Antibody design against dTDP-4-dehydrorhamnose 3,5-epimerase

The surface this antibody covers is made mostly of loops, with a few residues from neighboring strands, and mixes polar and charged side chains with small nonpolar patches. It belongs to dTDP-4-dehydrorhamnose 3,5-epimerase from Pseudomonadota. The binder is an Fv with heavy and light chains, each numbered sequentially. Every structure and binding outcome here is predicted, not measured.

Target sequence: MIEGVIKTDLTIVPMNTGSILHAYLKTQNAHIDIQEIYFSTIQHESIRAWKCHTQMTINLSVVSGSIKIAMIDGRKNSTSYLSIDEIILSQSPYFRLTIPPGIWYGFLGLTSPDSIICNIADLAHDPKEIMRKDYNDFDYTF

Starting design: VH: QVQLQQPGAELVKPGASVKVSCKASGYTFTDYSTYWVKQRPGQGLEWIGRINTKNGKTNYNQKFKGKATLTVDKSSSTAYMQLSSLTSEDSAVYYCAISNIYPFGTMIYWGQGTSVTVSS VL: DIVMTQSQKFMSTSVGDRVSVTCKASQNVIAFLAWYQQKPGQSPKALIYSATRRLSGVPDRFTGSGSGTDFTLTISNVQSEDLAEYFCQQFYDATSTFGAGTKLELK

Computed backbone of the complex, before any changes:
């Protein structure tokens, strides 16, 4: 278990014409000082890795499809330094995953059509705070 | 409201040991590590170490290995620091603190400090 | 251990001035740096985390800058209540370390 990674259960309200997927309630768990919300897509069997934020906390949920997230703890000051966690995000179960700065992460798309990922970020996009590595730079396979 | 309660003062003899308490309230004790900091009169801050209150794992400043021992009691939400083989060099104010924002490591809430005085 | 150097032990200023407190790390700490204020007889108070991010309740006149090894805390429009000692801290490494501190004094 990587230190400080949090799962927050989210609500889906079913209706006869579709569903309402709640993304954020201000009164839930820790407050997010929201600076940017965006959606991204990933294709079935596609890999997008590795990224590490030095300042941004990301808050991810999957609103359609399914993905596997791999996380590698790059924080030398963590009790879980170099630990690896994997988690599946989908509508079942539906939750938000909070990934603190200093953790390397990557995605694998598990379903077709493209999976849709929501990010609620506490920092607007800034390339200066992002570190990147090629997929094979870690000894890890999805 | 987050609070870290420490005893105000401890008077101890050279060569003895002292155990400084840090009682937490206003948050889930096992959610955040407890940090310990030393400050001698008129001097700067020295990081002693931290303890992960969930699993008991510690990180110590090498300078304090053998001097300080960090422990927790989950049932009382209390962190402890024991100082052993006390000398006048150990006379200082000792703070406990927590880091409850990401990224962890910035000490946000502090105890009021415990003044340890080592005298004959 | 990563050594944090604050080259100025004392700095004199006047109300309304701009002052910059510097901090140099002996190794790359990326942005894992914090700034603290301490007034006599009080516990330290965190001002800045992640090198540049201001904590809630900290006045806008406090600005953190830098990354890697060179860091600066800038106080614009200095107020009398800003008389204090300022410490930088790296929390990049397993052993965290502080700078020796910079005391801000009014002329």
């Amino acid at each position: 278990m990587i230190e400080g990674v949090i799962k927050t259960d989210l609500t889906i309200v079913p209706m006869n014409t579709g569903s309402i997927l709640h993304a954020y309630l201000k009164t839930q768990n820790a407050h997010i000082d929201i600076q940017e919300i965006y959606f991204s897509t990933i294709q079935h069997e596609s890999i997008r890795a590795w990224k590490c934020h030095t300042q941004m906390t990301i808050n991810l949920s999957v609103v359609s499809g399914s993905i596997k997230i791999a996380m590698i703890d790059g924080r030398k000051n963590s009790t879980s330094y170099l630990s690896i966690d994997e988690i599946i995000l989908s509508q079942s179960p539906y939750f938000r995953l909070t990934i603190p700065p200093g953790i390397w992460y990557g995605f694998l798309g598990l379903t077709s059509p493209d999976s849709i990922i929501c990010n609620i970020a506490d920092l607007a996009h800034d390339p200066k705070e992002i570190m990147r590595k090629d997929y094979n730079d870690f000894d890890y396979t999805f | 409201q987050v609070q870290l309660q420490q005893p105000g003062a401890e008077l101890v003899k050279p060569g003895a040991s002292v155990k400084v308490s840090c009682k937490a309230s206003g948050y889930t004790f096992t959610d955040y590590s407890t940090y310990w900091v030393k400050q001698r009169p008129g001097q700067g801050l020295e990081w002693i170490g931290r303890i992960n209150t969930k699993n008991g794992k510690t990180n110590y400043n090498q300078k304090f290995k053998g001097k300080a021992t960090l422990t927790v009691d989950k049932s009382s939400s209390t962190a402890y620091m024991q100082l052993s083989s006390l000398t006048s060099e150990d006379s200082a104010v000792y703070y406990c603190a927590i880091s409850n924002i990401y990224p962890f490591g910035t000490m946000i809430y502090w105890g009021q400090g415990t003044s340890v005085t080592v005298s004959s | 251990d990563i050594v944090m150097t604050q080259s100025q032990k004392f700095m004199s200023t006047s109300v309304g001035d701009r002052v910059s407190v510097t901090c140099k790390a002996s190794q790359n700490v990326i942005a894992f740096l914090a700034w603290y204020q301490q007034k006599p007889g009080q516990s330290p108070k965190a001002l800045i985390y992640s090198a540049t991010r201001r904590l809630s309740g900290v006045p806008d006149r406090f600005t953190g800058s830098g990354s890697g090894t060179d860091f600066t805390l800038t106080i614009s429009n200095v107020q009398s209540e800003d008389l204090a000692e300022y410490f930088c801290q790296q929390f990049y490494d397993a052993t965290s370390t502080f700078g020796a501190g910079t005391k801000l004094e009014l002329k």

At the start, the heavy chain reaches target Glu3, Asn77, Thr79 and Pro100, while the light chain meets target Thr54, Gln55, Lys76, Asp122 and Met131. Each variant is built on and compared with the baseline, the best design so far.

1. The binder bearing light L33F is predicted to engage the target more tightly than the baseline does. Neither leucine nor phenylalanine at this CDR-L1 position keeps a steady contact with the target. Nearby light Ala31 gains contact with target Gln55, so the larger ring may act indirectly, by adjusting the loop. The change is kept.

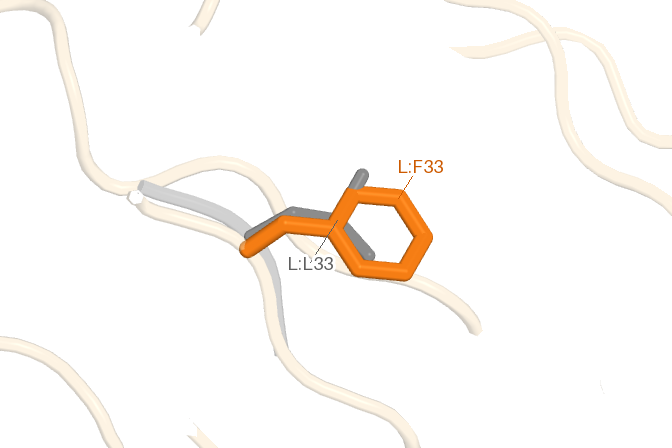
Light L33F has no target residue close enough to draw; close-ups show the old side chain in gray, the new in orange and target residues in blue. Dashes in these pictures mark polar contacts in a single prediction; a bond that most other predictions lack is treated as absent in the text.

2. Predicted affinity for the variant with heavy I101P + I108V and light I30L goes up. In CDR-H3, Pro101 meets target His31, a contact isoleucine lacked, while position 108 still has no steady partner. Light Leu30 retains the contacts with target Thr54 and Met131. Heavy Arg50 and Asn59 gain hydrogen bonds to target Asn77, though heavy Tyr102 loses Gly4 and Thr57. No single change can take the credit, and all three carry forward.

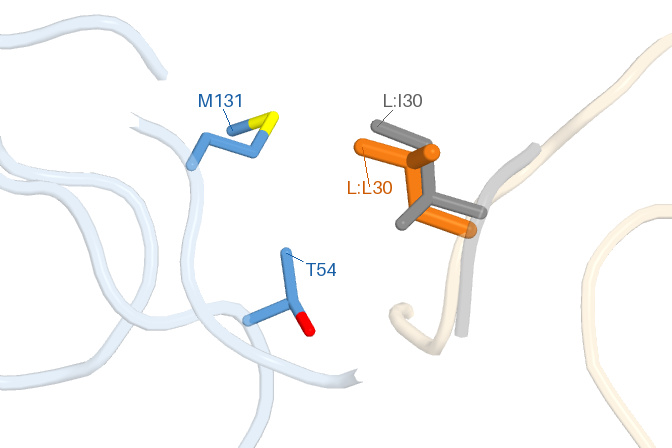
Light I30L with target Thr54 and Met131.

3. Heavy K57S + F104Y with light F32V greatly weakens predicted binding. In the baseline, heavy Lys57 rests against target Thr79, heavy Phe104 against Glu3, Arg75, Asn77, Ser78 and Pro100, and light Phe32 against Pro101 and Gly102. The variant cannot be placed reliably on the target, so its contacts cannot identify a cause. The baseline stands.

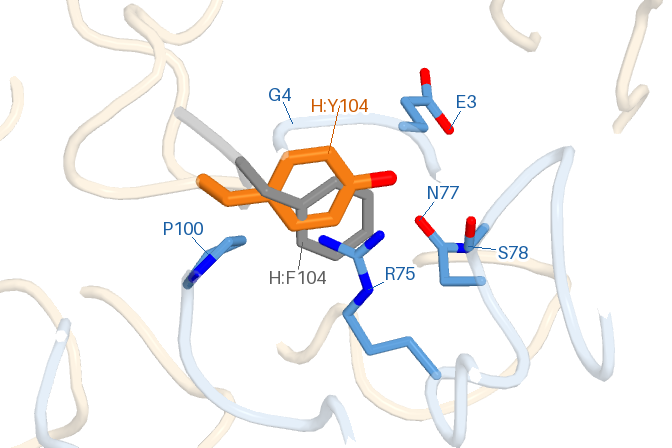
Heavy F104Y with target Glu3, Gly4, Arg75, Asn77, Ser78 and Pro100.

4. The binder bearing heavy N59L is modelled as holding the target more tightly than the baseline does. Asparagine at this CDR-H2 position hydrogen-bonds to the backbone of target Asn77 and touches Thr79. Leucine gives up the bond but lies along Asn77, Ser78 and Thr79, and in this setting the broader contact seems to repay the loss. Leu59 joins the baseline.

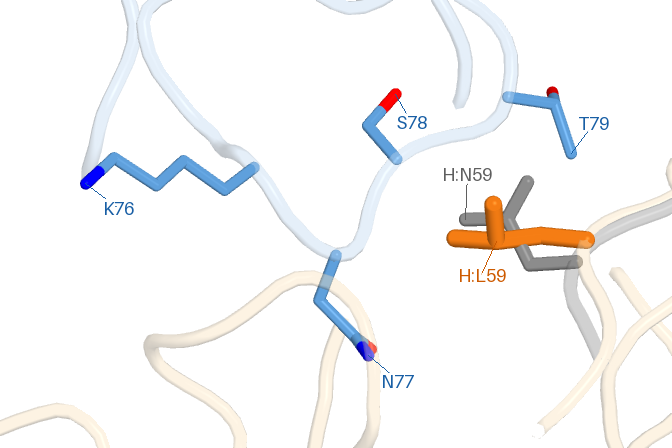
Heavy N59L with target Lys76, Asn77, Ser78 and Thr79.

5. Predicted affinity for the light Y92P variant falls sharply. Tyr92, in CDR-L3, only grazes target Lys76 and Asn77, yet with proline there is no dependable model of the complex. Proline restricts the backbone and lacks an amide hydrogen, so it may distort the loop. It is discarded.

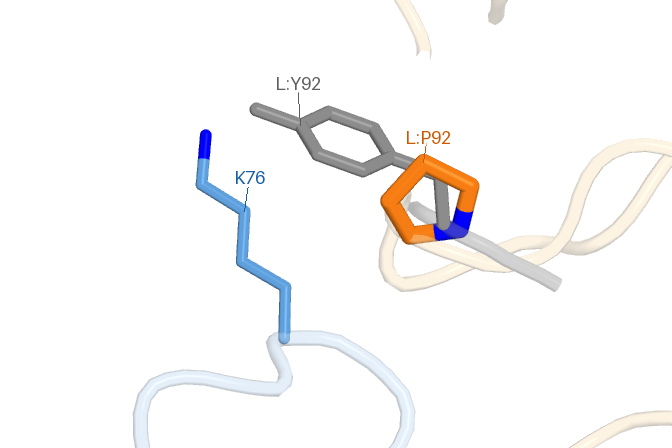
Light Y92P with target Lys76.

6. Light F91Y + Y92D + D93S markedly weakens computed binding. Positions 91 and 92 remain at the fringe of the target's Lys76–Asn77 loop, and the backbone at 93 still hydrogen-bonds to Asn77. Farther away, heavy Asp31, Arg50 and Pro103 lose contact with target Ile6, Thr79 and Pro100, respectively. The Fv may sit differently, since the local contacts do not explain the drop. None of the changes is kept.

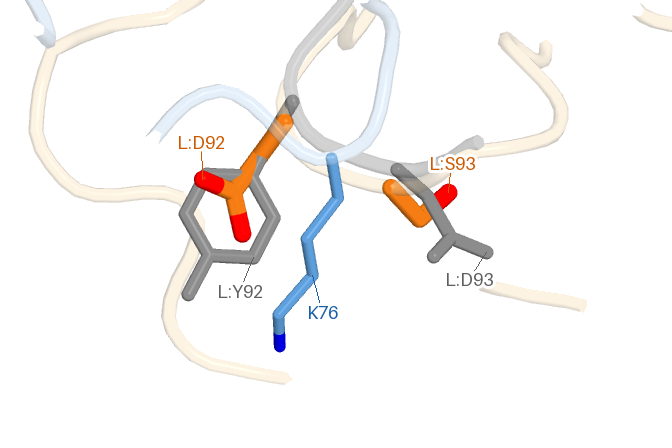
Light Y92D + D93S with target Lys76.

7. The binder bearing light L30V is expected to engage the target about as tightly as the baseline does. Leucine at this CDR-L1 position touches target Met131, whereas the shorter valine touches Thr54. One small contact apparently substitutes for another, and Leu30 stays.

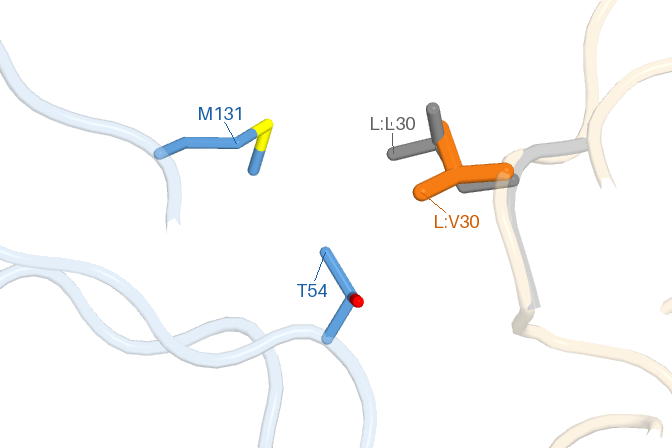
Light L30V with target Thr54 and Met131.

8. Predicted affinity for the variant with heavy N52L + L59Q and light Y92R goes down. In CDR-H2, Leu52 touches target Glu3 and Thr79 but cannot make asparagine's hydrogen bond to Thr79. Heavy Gln59 keeps only Thr79, and light Arg92 remains peripheral. Heavy Ser33 and Arg50 also lose hydrogen bonds to target Glu3 and Asn77, respectively. A thinner polar network is a plausible cause, and the baseline is unchanged.

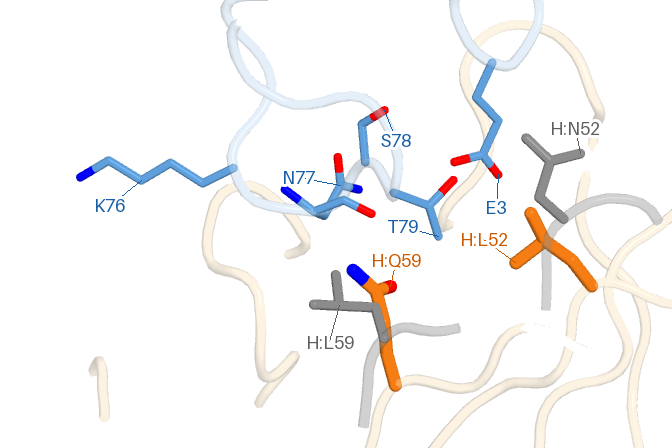
Heavy N52L + L59Q with target Glu3, Lys76, Asn77, Ser78 and Thr79.

9. Heavy Y35Q + T53S + F104Y improves predicted binding. Positions 35 and 53 have no steady target contact before or after. Tyr104 keeps phenylalanine's contacts with target Arg75, Asn77 and Pro100, gives up Glu3 and Ser78, and adds a hydrogen bond to the Asn77 backbone. Heavy Trp47 and light Ala94 now reach Asn77 and Lys76, respectively, while light Asp93 loses its bond to Asn77. Tyrosine may contribute, but it also appears in variant 3 and is not tested alone. All three changes are adopted.

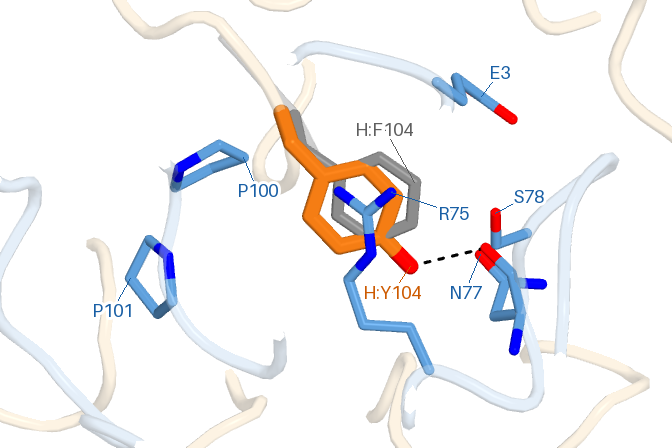
Heavy F104Y with target Glu3, Arg75, Asn77, Ser78, Pro100 and Pro101.

10. The binder bearing light F91M + Y92T + D93R is predicted to engage the target far less tightly than the baseline does. Met91 and Thr92, like their predecessors, only skim the target. Arg93 gains a backbone hydrogen bond to target Asn77 but replaces a negative charge with a positive one near Lys76, and light Ala94 loses contact with that lysine. Repulsion may be part of the cost. The set is dropped.

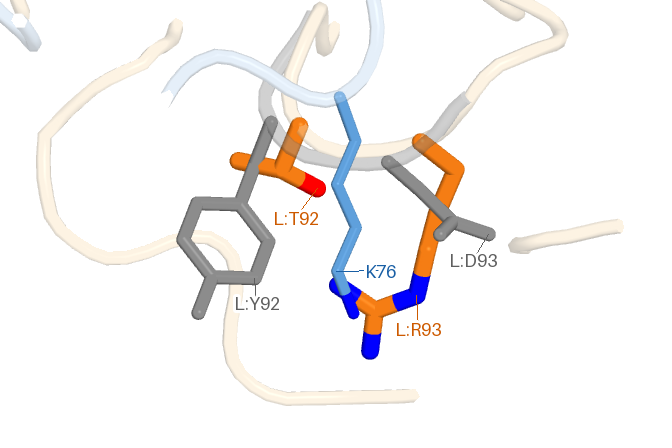
Light Y92T + D93R with target Lys76.

11. Predicted affinity for the light R53H variant declines. Arg53, in CDR-L2, forms a salt bridge with target Asp122, hydrogen-bonds to the backbones of Gln55 and Asp122, and leans against Leu123. Histidine, shorter and mostly uncharged, merely touches Gln55. Heavy Tyr102 picks up a hydrogen bond to Asp122, but this apparently cannot replace arginine's reach and charge. Arg53 stays.

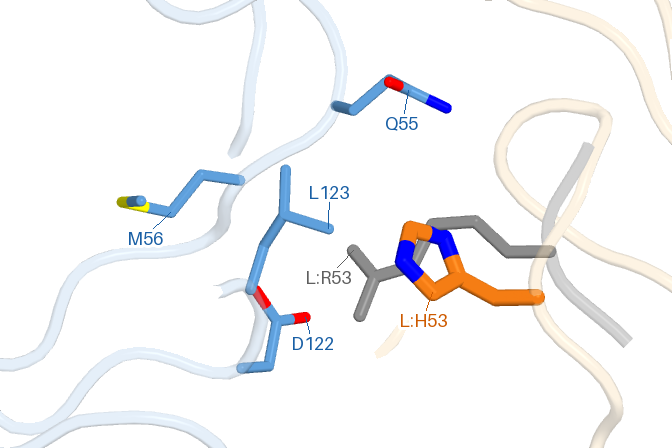
Light R53H with target Gln55, Met56, Asp122 and Leu123.

12. Heavy D31P + L59E with light S50D severely weakens modelled binding. Heavy Pro31 loses aspartate's contact with target Ile6, and heavy Glu59 only brushes Ser78 and Thr79, where leucine lay against Asn77 and Ser78. Light Asp50 loses serine's close fit and backbone hydrogen bond to target Gln55. Each position gives something up, so blame cannot be apportioned, and none of the changes survives.

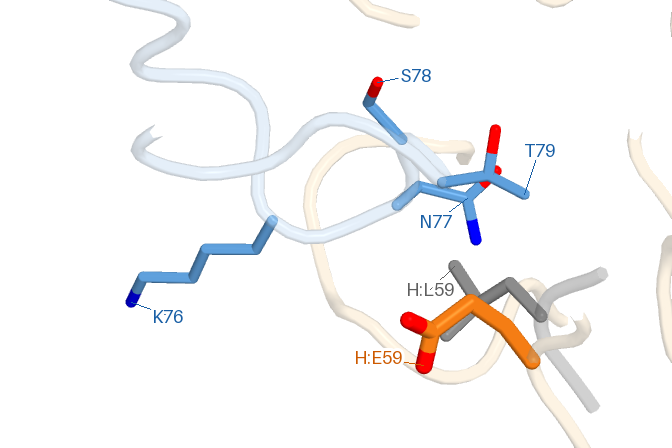
Heavy L59E with target Lys76, Asn77, Ser78 and Thr79.

13. The binder bearing heavy Y104K is computed to hold the target far less tightly than the baseline does. Lysine retains none of tyrosine's contacts with target Arg75, Asn77 and Pro100, and heavy Trp47 and light Ala94 also let go of the Lys76–Asn77 loop. This site seems to need a broad ring, which a flexible, charged chain cannot imitate. Tyr104 remains.

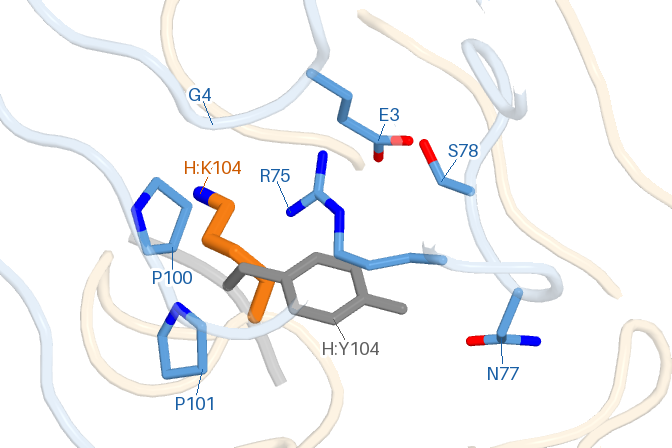
Heavy Y104K with target Glu3, Gly4, Arg75, Asn77, Ser78, Pro100 and Pro101.

14. Predicted affinity for the heavy R50N + K57Y + Y104D variant goes down. Asn50 still touches target Thr79 but loses arginine's salt bridge to Glu3 and hydrogen bond to Asn77. Position 57 stays marginal beside Thr79. Asp104 finds no steady partner, although its charge could complement target Arg75. Losses at either 50 or 104 could explain the result, and the baseline holds.

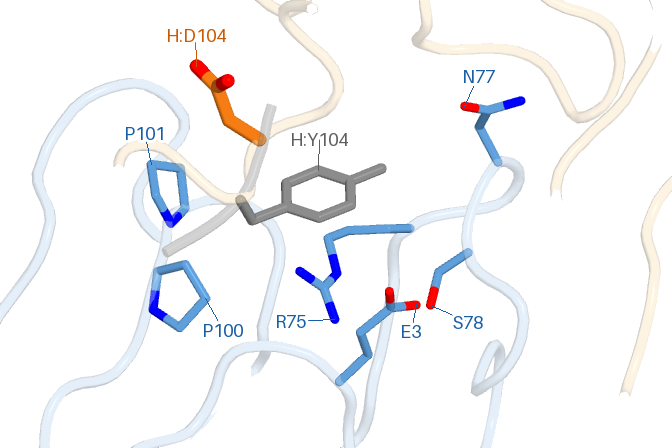
Heavy Y104D with target Glu3, Arg75, Asn77, Ser78, Pro100 and Pro101.

15. Heavy Y104N with light L30N + D93T weakens predicted binding. Heavy Asn104 loses tyrosine's contacts, as lysine and aspartate do. Light Asn30 trades target Met131 for Thr54, and light Thr93, like the aspartate before it, hardly reaches Lys76 and Asn77. The missing ring is a likely contributor, though it is not isolated here. These changes are set aside.

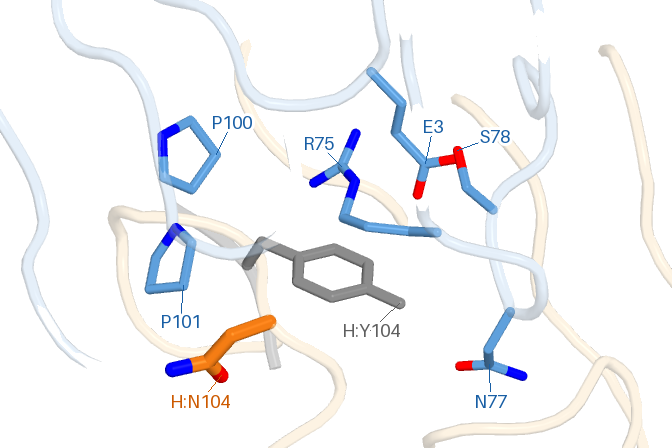
Heavy Y104N with target Glu3, Arg75, Asn77, Ser78, Pro100 and Pro101.

16. The binder bearing heavy L59N is predicted to engage the target about as tightly as the baseline does. Asparagine exchanges leucine's contacts with target Asn77 and Ser78 for a hydrogen bond to the Asn77 backbone. Heavy Arg50 now rests against both residues, while heavy Tyr104 loses Asn77. Leucine's advantage in variant 4 thus appears to depend on the surrounding residues. Leu59 is retained.

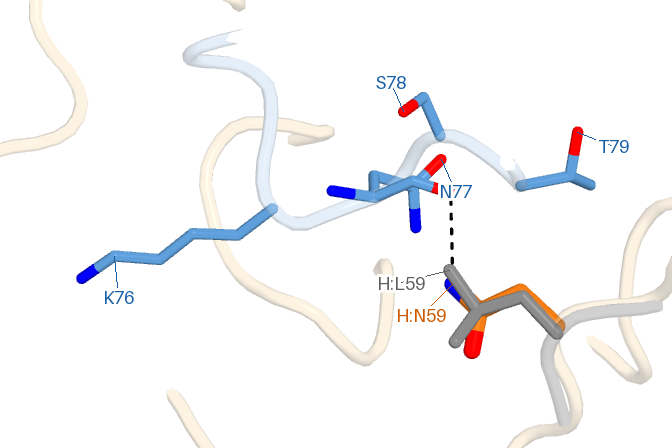
Heavy L59N with target Lys76, Asn77, Ser78 and Thr79.

The best design overall is variant 9, which carries heavy Y35Q + T53S + N59L + I101P + F104Y + I108V and light I30L + L33F. Its interface is modelled with confidence, and its predicted binding is far better than that of the starting design.

Final design: VH: QVQLQQPGAELVKPGASVKVSCKASGYTFTDYSTQWVKQRPGQGLEWIGRINSKNGKTLYNQKFKGKATLTVDKSSSTAYMQLSSLTSEDSAVYYCAISNPYPYGTMVYWGQGTSVTVSS VL: DIVMTQSQKFMSTSVGDRVSVTCKASQNVLAFFAWYQQKPGQSPKALIYSATRRLSGVPDRFTGSGSGTDFTLTISNVQSEDLAEYFCQQFYDATSTFGAGTKLELK

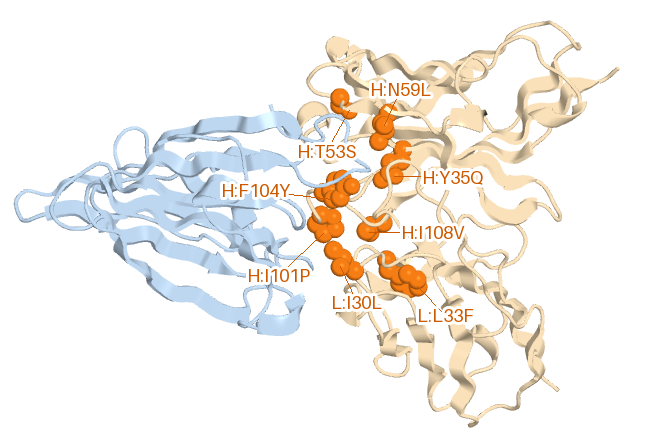
The whole final complex, with the target in pale blue, the binder in pale orange and side chains that differ from the start as orange spheres.

The predictions favor a binder that surrounds the target's Arg75–Thr79 loop while also holding Gln55 and Asp122. The clearest preferences are an aromatic ring at heavy 104, against target Arg75, Asn77 and Pro100, and arginine at light 53, paired with Asp122. Combined changes suggest keeping heavy Arg50 for target Glu3, heavy Asn52 for Thr79 and light Ser50 for Gln55. Heavy 59 accepts leucine or asparagine, light 30 accepts a branched nonpolar side chain, and light 33 favors phenylalanine over leucine despite having no steady contact.

The models argue against lysine or small polar residues at heavy 104, proline at light 92 and, less certainly, a positive charge at light 93 near target Lys76. Every variant that alters light 91–93 loses predicted affinity, so this stretch is best left intact even though it touches the target only lightly.